The target is rubrerythrin from Candidatus Competibacteraceae: MTTLVTLEELLAYAQTMEEEAVERYQELTDLMEVHHQKEIAQLFRTMAQIESKHVDKVAGLAADRDLPHLAPWEHQWLDADSPESVPIGQERYQMSPQQALLLVLGCEERARDFYQSVVDSSPDPAIRQMAAEFAEEERQHAQLLRDWLARLPPDAGKKAGRVDLDEPLAQD

The starting minibinder is: MTKVERVMAKLRKMTPAEQLDYLHANAPHTPEDEALYQRARAGKLSKRQTRHLAEVFAMALMR

A model of the two together, with the target as the first chain:
Amino acid sequence: MTTLVTLEELLAYAQTMEEEAVERYQELTDLMEVHHQKEIAQLFRTMAQIESKHVDKVAGLAADRDLPHLAPWEHQWLDADSPESVPIGQERYQMSPQQALLLVLGCEERARDFYQSVVDSSPDPAIRQMAAEFAEEERQHAQLLRDWLARLPPDAGKKAGRVDLDEPLAQD
Amino acid sequence: MTKVERVMAKLRKMTPAEQLDYLHANAPHTPEDEALYQRARAGKLSKRQTRHLAEVFAMALMR
């Protein structure tokens, strides 16, 4: 029972998770815009804004602390099923609205589960309380994504699109 | 202490940019990885992409 024990480590993990969430939602916003998925793009844009506020919150909690920087392999839990959902270069990246929602839902649920594991294992009440607050935020995000997934039109999963071709389209 | 544990302890004291530089300097890498490294240094990769490149270097270092 020795996974995560210090407040500084919890804040470092939270910082990484929230920063990755912002980047992921921003990338998916752009992708959905390219696929002409206006409503899903707006959802992801809104989520990026929400996650940006969480980045600011964590930064405030960390303001007078020296946080460790996670080694590259320590945050693989965030992408356990799809560790590289957006390849470097993006030209091979194709994703339907349904696939995008499932991807980010999985990320939110794994983040929630991570924080819950800290709640379940930490002997420190302050760490448990902070982790519980983070877990609840991730639960709320997951629920929002589940609601959207449930309302997705039948054809949304089929419109991955090929708008991001190997060569730029002529501008006319 | 294992090699992985020693490297992890060292990396945790570095910023993400310093981690990438350290791993690049200490791991074998291809010309393609070198090109990606230069893009990262130029600010052309996201934080997530930069971390992925660092993972590639880290796996090569630990081999």

All structures and outcomes here are computed rather than measured, and each effect comes from comparing predicted interfaces.

The first candidate carries A58K in binder helix 4, where the alanine rests against target W73. It is a far poorer predicted binder than the starting design, which remains the current lead. No reliable binding pose emerges, probably because lysine is too large for the space beside the tryptophan.

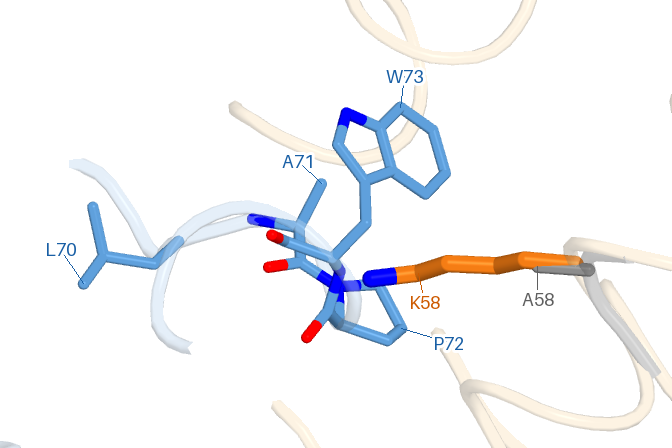
A58K laid onto the earlier pose near target P72 and W73, with the old side chain gray, the new one orange and target residues blue. These views use one predicted model apiece and draw its polar contacts as dashes; some don't hold up in repeat predictions, and the text doesn't count them.

P16L replaces a helix 2 proline that touches target H69. Predicted affinity is essentially unchanged. The leucine makes no lasting contact, while binder R51 gains a salt bridge to target E19. The proline contact appears dispensable, but the mutation is not kept.

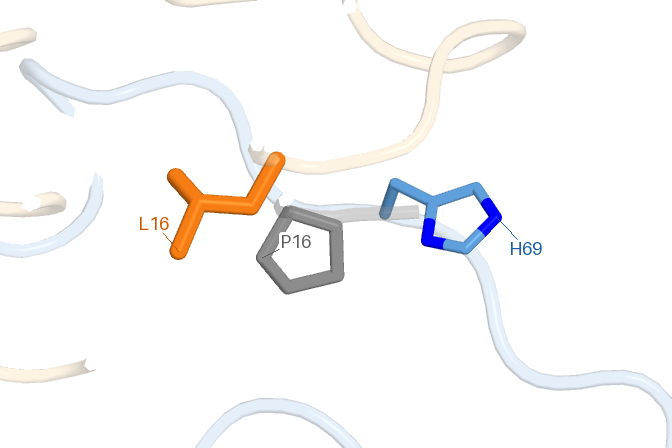
P16L beside target H69.

R12K alters a helix 1 arginine that forms salt bridges with target E9 and E74 and a backbone-to-backbone hydrogen bond with target H69. The mutation is expected to reduce affinity, and the pose becomes uncertain. Lysine keeps the charge, so arginine's reach and forked guanidinium group may be what suits these glutamates.

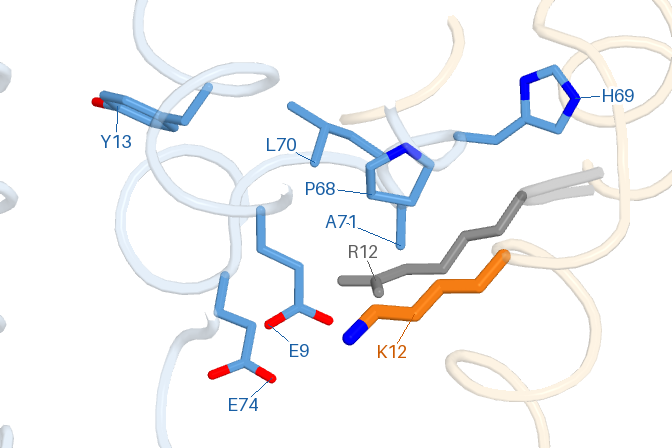
R12K with target E9, H69 and E74.

In helix 4, R51L exchanges an arginine that pairs with target E20 and lies against H75. This candidate is neither a better nor a poorer predicted binder, and R51 stays. The leucine contacts target P72 and H75, so nonpolar packing may offset the lost salt bridge.

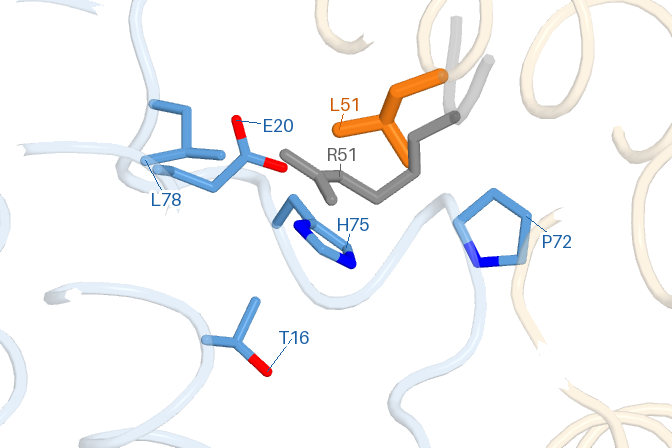
R51L with target E20, P72 and H75.

V4E/K47L/Q49R changes a valine on target W73, a lysine that bonds with target E19 and E23, and a glutamine on target I88. The result is a poorer predicted binder that cannot be placed reliably. Losing the salt bridge to E19 may contribute, although the mutations cannot be separated.

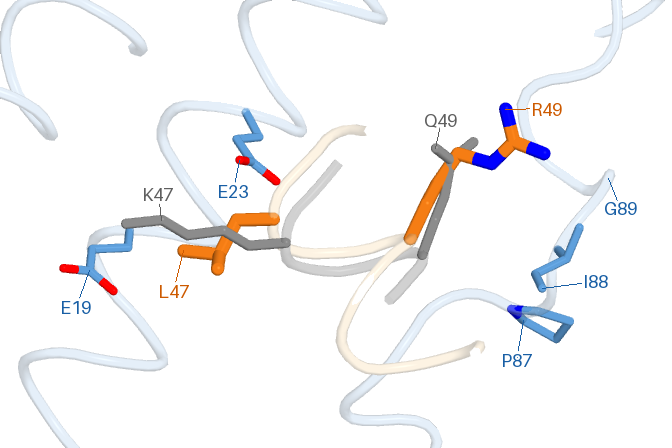
K47L and Q49R near target E19, E23 and I88.

M8V/R12H/R51H replaces a methionine lying against target W73 and E74, along with the arginines that reach target E9, E74 and E20. The combination is expected to reduce affinity, and no dependable pose is found. Histidine is shorter than arginine and mostly neutral, so it is probably a weak partner for these glutamates, but no single mutation can be blamed.

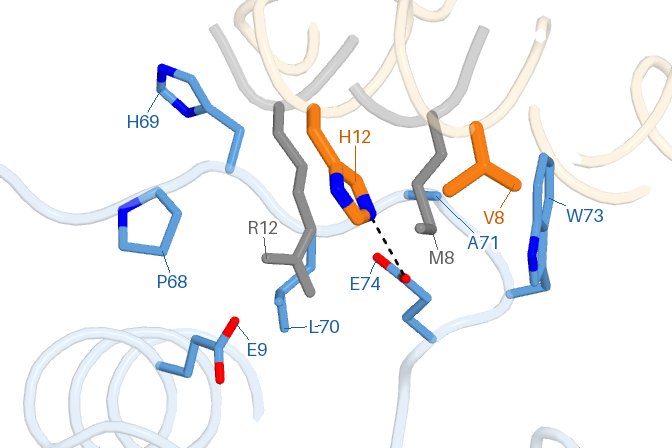
R12H and M8V near target E9, W73 and E74.

Q19H changes a helix 2 glutamine that hydrogen bonds to the target backbone at H69 and L70. A large reduction in affinity is expected, and the binder's placement is unresolved. Hydrogen bonds to a backbone demand precise geometry, which the histidine ring likely cannot reproduce.

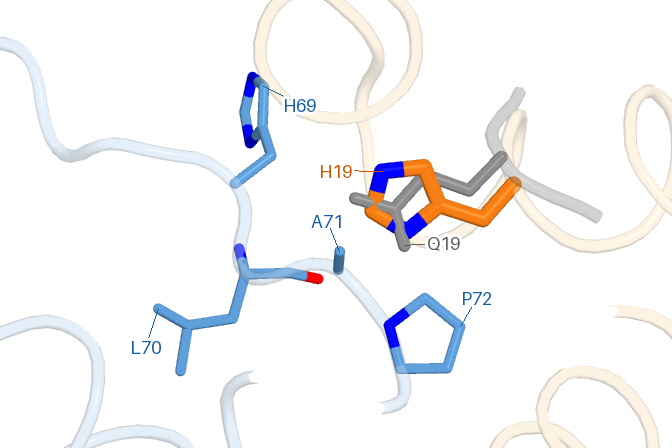
Q19H beside target H69 and L70.

L45V shortens a binder loop residue that touches target I88. Predicted affinity stays about the same, and the current lead is retained. The valine has no consistent target contact, suggesting that this packing contributes little.

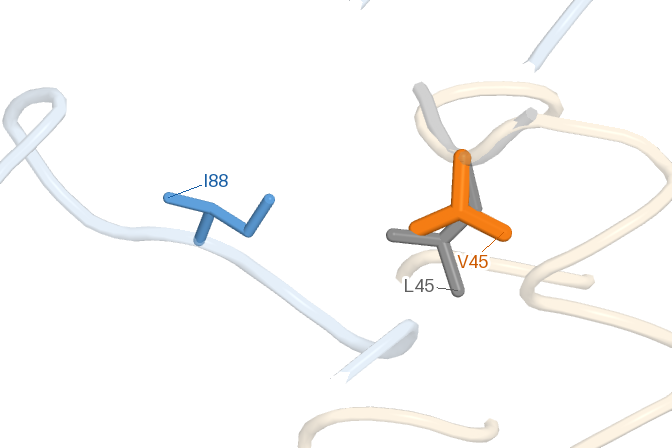
L45V next to target I88.

V4E/M8K/H52R alters the helix 1 valine and methionine at target W73 and the helix 4 histidine at target I88. This candidate is a better predicted binder and becomes the current lead. Binder E4 adds a hydrogen bond to W73, K8 preserves packing with target W73 and E74, and R52 reaches target P83 as well as I88. Binder R48 and R51 also gain salt bridges to target E20 and E19, respectively. Any of these changes could contribute, so the credit belongs to the set.

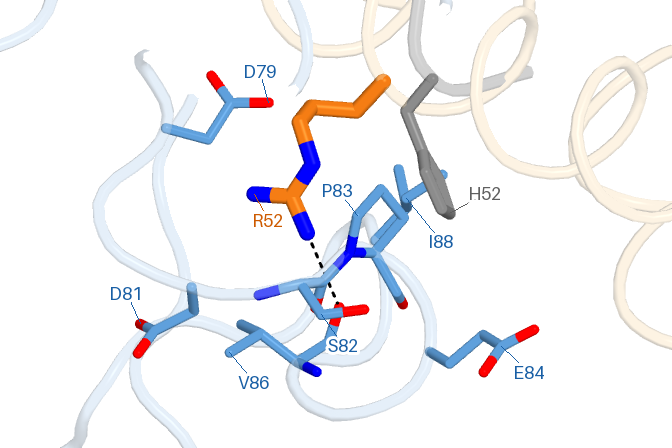
H52R among target D79, P83, E84 and I88.

Near the end of helix 4, M62L replaces a methionine that contacts target W73. It is expected to enhance affinity and is carried forward. The leucine meets the same tryptophan, so the contacts alone do not explain the gain, though a less flexible side chain may settle against the ring at lower cost.

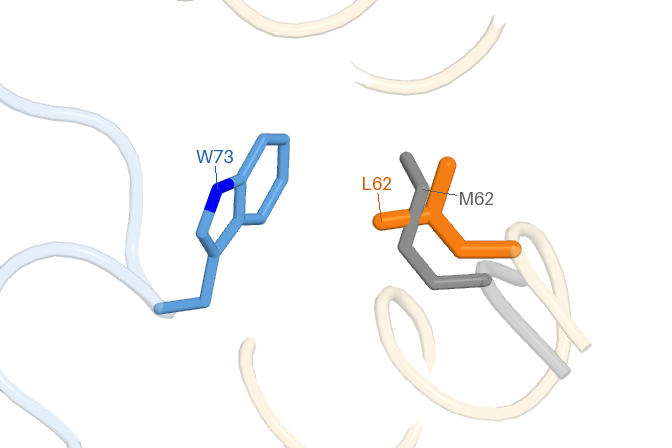
M62L against target W73.

K8R/P16T/Q19K changes the lysine at target W73 and E74, the proline at target H69, and the glutamine bonded to the H69 backbone. The candidate is a much poorer predicted binder, with no trustworthy pose. This agrees with the sensitivity seen for Q19H, although the other mutations may share responsibility.

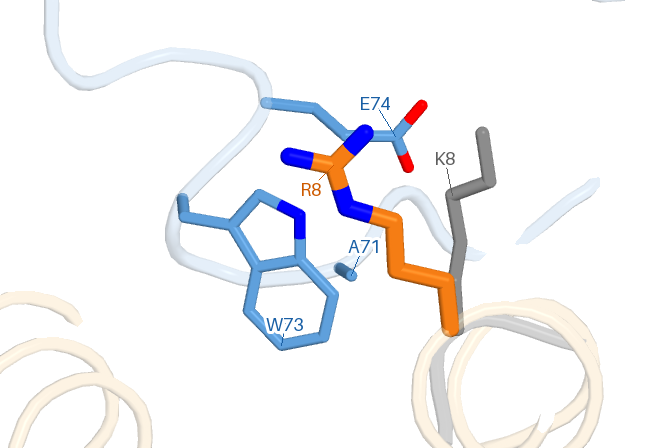
K8R laid onto the earlier pose near target A71, W73 and E74.

A58I puts a branched, nonpolar side chain in place of the alanine facing target W73. It is expected to reduce affinity sharply, and the complex is no longer predicted with confidence. Since lysine and isoleucine fare alike here, size is a likelier cause than charge.

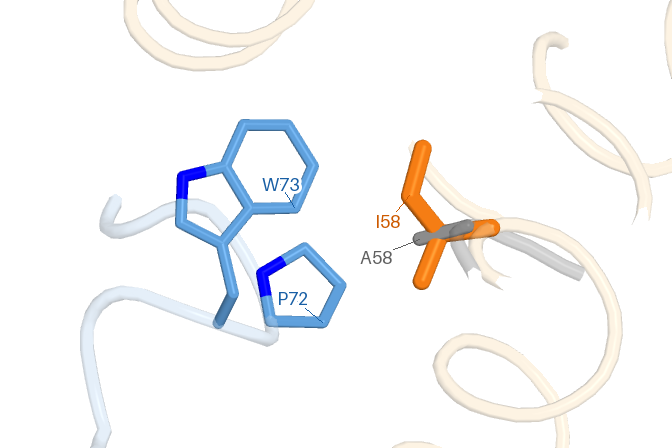
A58I beside target P72 and W73.

E55R reverses the charge of a helix 4 residue that only grazes target P72 and Q76. The result is a far poorer predicted binder. The arginine packs against both, but binder R12 loses its salt bridge to target E9 and its backbone hydrogen bond to H69. Disturbing these distant contacts may outweigh the local gain.

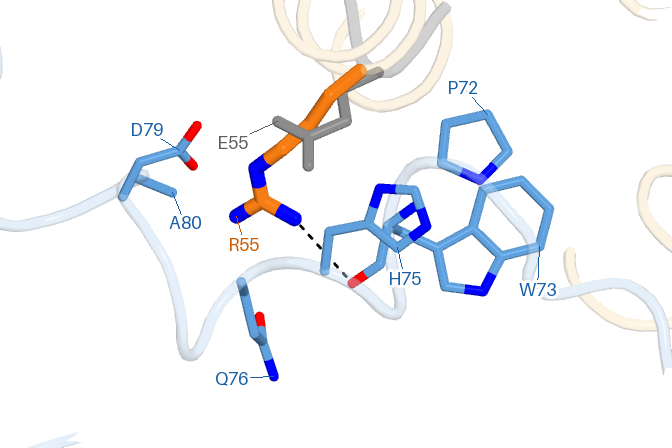
E55R with target P72, W73 and Q76.

R52I replaces an arginine that, in the current lead, makes only marginal contact with target D79 and E84. Affinity is expected to be enhanced, and the mutation is kept. The isoleucine merely brushes D79, which does not explain the result. The benefit may be indirect, as binder K47 regains a salt bridge to target E19 and a backbone hydrogen bond to E23.

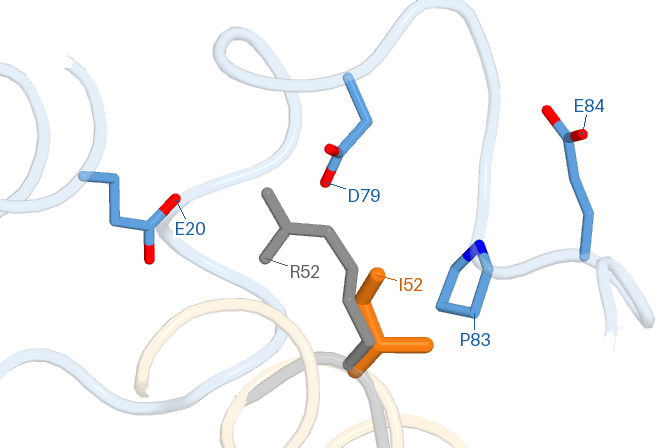
R52I near target D79, P83 and E84.

R51E changes an arginine that now forms salt bridges with target E20 and D79 and lies against H75 and L78. This candidate is a far poorer predicted binder and has no well-defined pose. The target's acidic residues probably repel the glutamate.

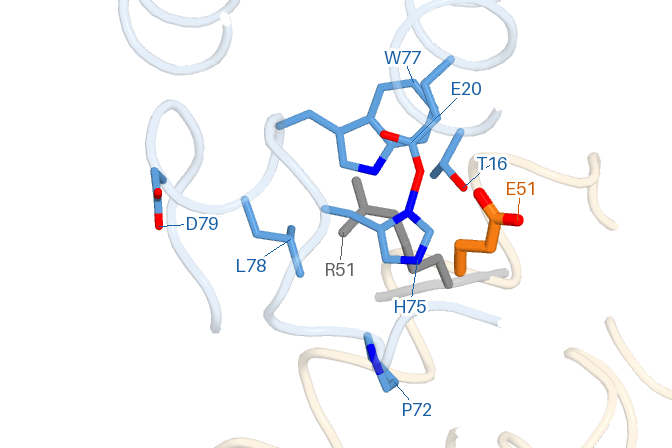
R51E with target E20, H75 and D79.

R51T substitutes a short polar residue for the same partner of target E20 and D79. It is expected to reduce affinity greatly. The threonine touches target P72 and H75 but forms no salt bridge, and binder K47 loses its pairing with target E19. Leucine is tolerated in the starting design, so threonine may offer too little nonpolar surface or helix stability, or the current lead may depend more on the arginine.

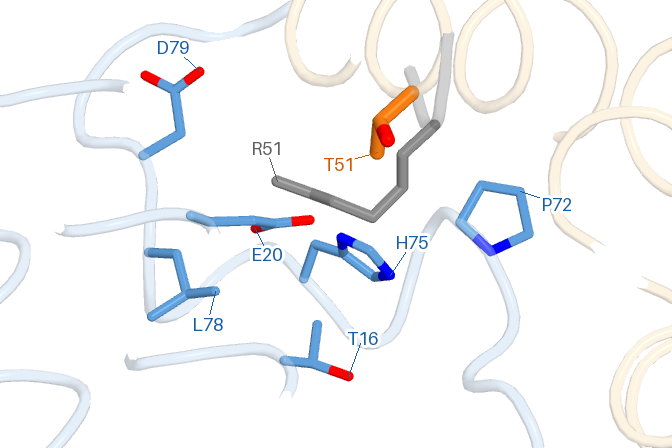
R51T with target E20, P72, H75 and D79.

R51P trades that arginine, with its links to target E20 and D79, for proline. A much poorer predicted binder results. The proline contacts only target H75, while binder Q19 loses its hydrogen bond to target H69 and K47 its salt bridge to target E19. Besides removing the charge, proline probably distorts helix 4.

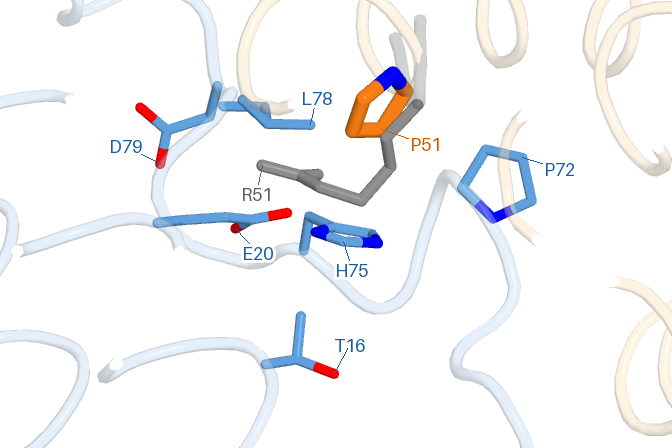
R51P with target E20, H75 and D79.

E55F replaces the helix 4 glutamate, which in the current lead lies against target W73. The candidate is a better predicted binder and takes over as the current lead. The phenylalanine contacts target P72, W73, W77, P83 and E84, and binder R51 gains a salt bridge to target E19. The ring likely fills a largely nonpolar patch that suits neither glutamate nor arginine as well.

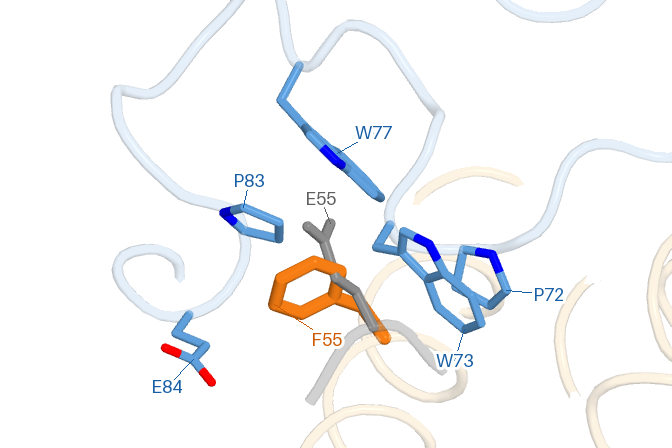
E55F among target P72, W73, W77, P83 and E84.

The best design overall carries V4E/M8K/H52I/E55F/M62L. It is a far better predicted binder than the start, and its interface is modelled with confidence.

Its sequence is: MTKEERVKAKLRKMTPAEQLDYLHANAPHTPEDEALYQRARAGKLSKRQTRILAFVFAMALLR

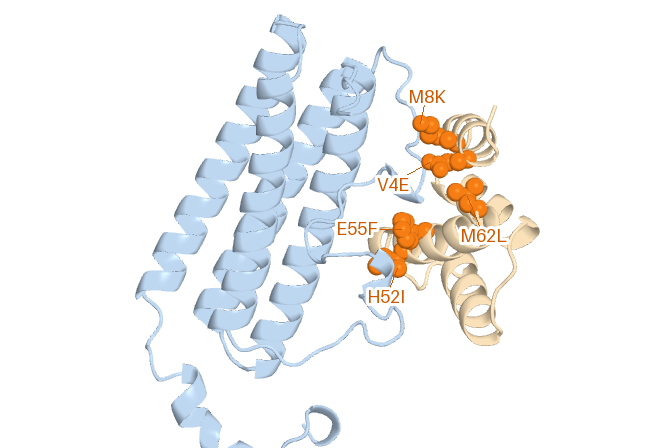
The final complex, with the target pale blue, the binder pale orange and side chains that differ from the start as orange spheres.

Against this target, the predictions favor a binder that surrounds W73 and covers the nearby nonpolar surface. Binder E4, K8, L11, M59 and L62 line the tryptophan, with a small alanine at 58 and an aromatic ring at 55. Isoleucine is preferred to arginine at binder position 52, where it contacts target W77, P83, V86 and I88 in the final complex.

Around this core, the predictions favor arginine at binder position 12 for target E9 and E74, glutamine at 19 for the target backbone at H69 and L70, and basic residues at 47, 48 and 51 facing target E19, E20 and D79, although leucine at 51 is tolerated in the starting design. They disfavor bulk at 58, lysine at 12, histidine at 19, arginine at 55, and glutamate, threonine or proline at 51.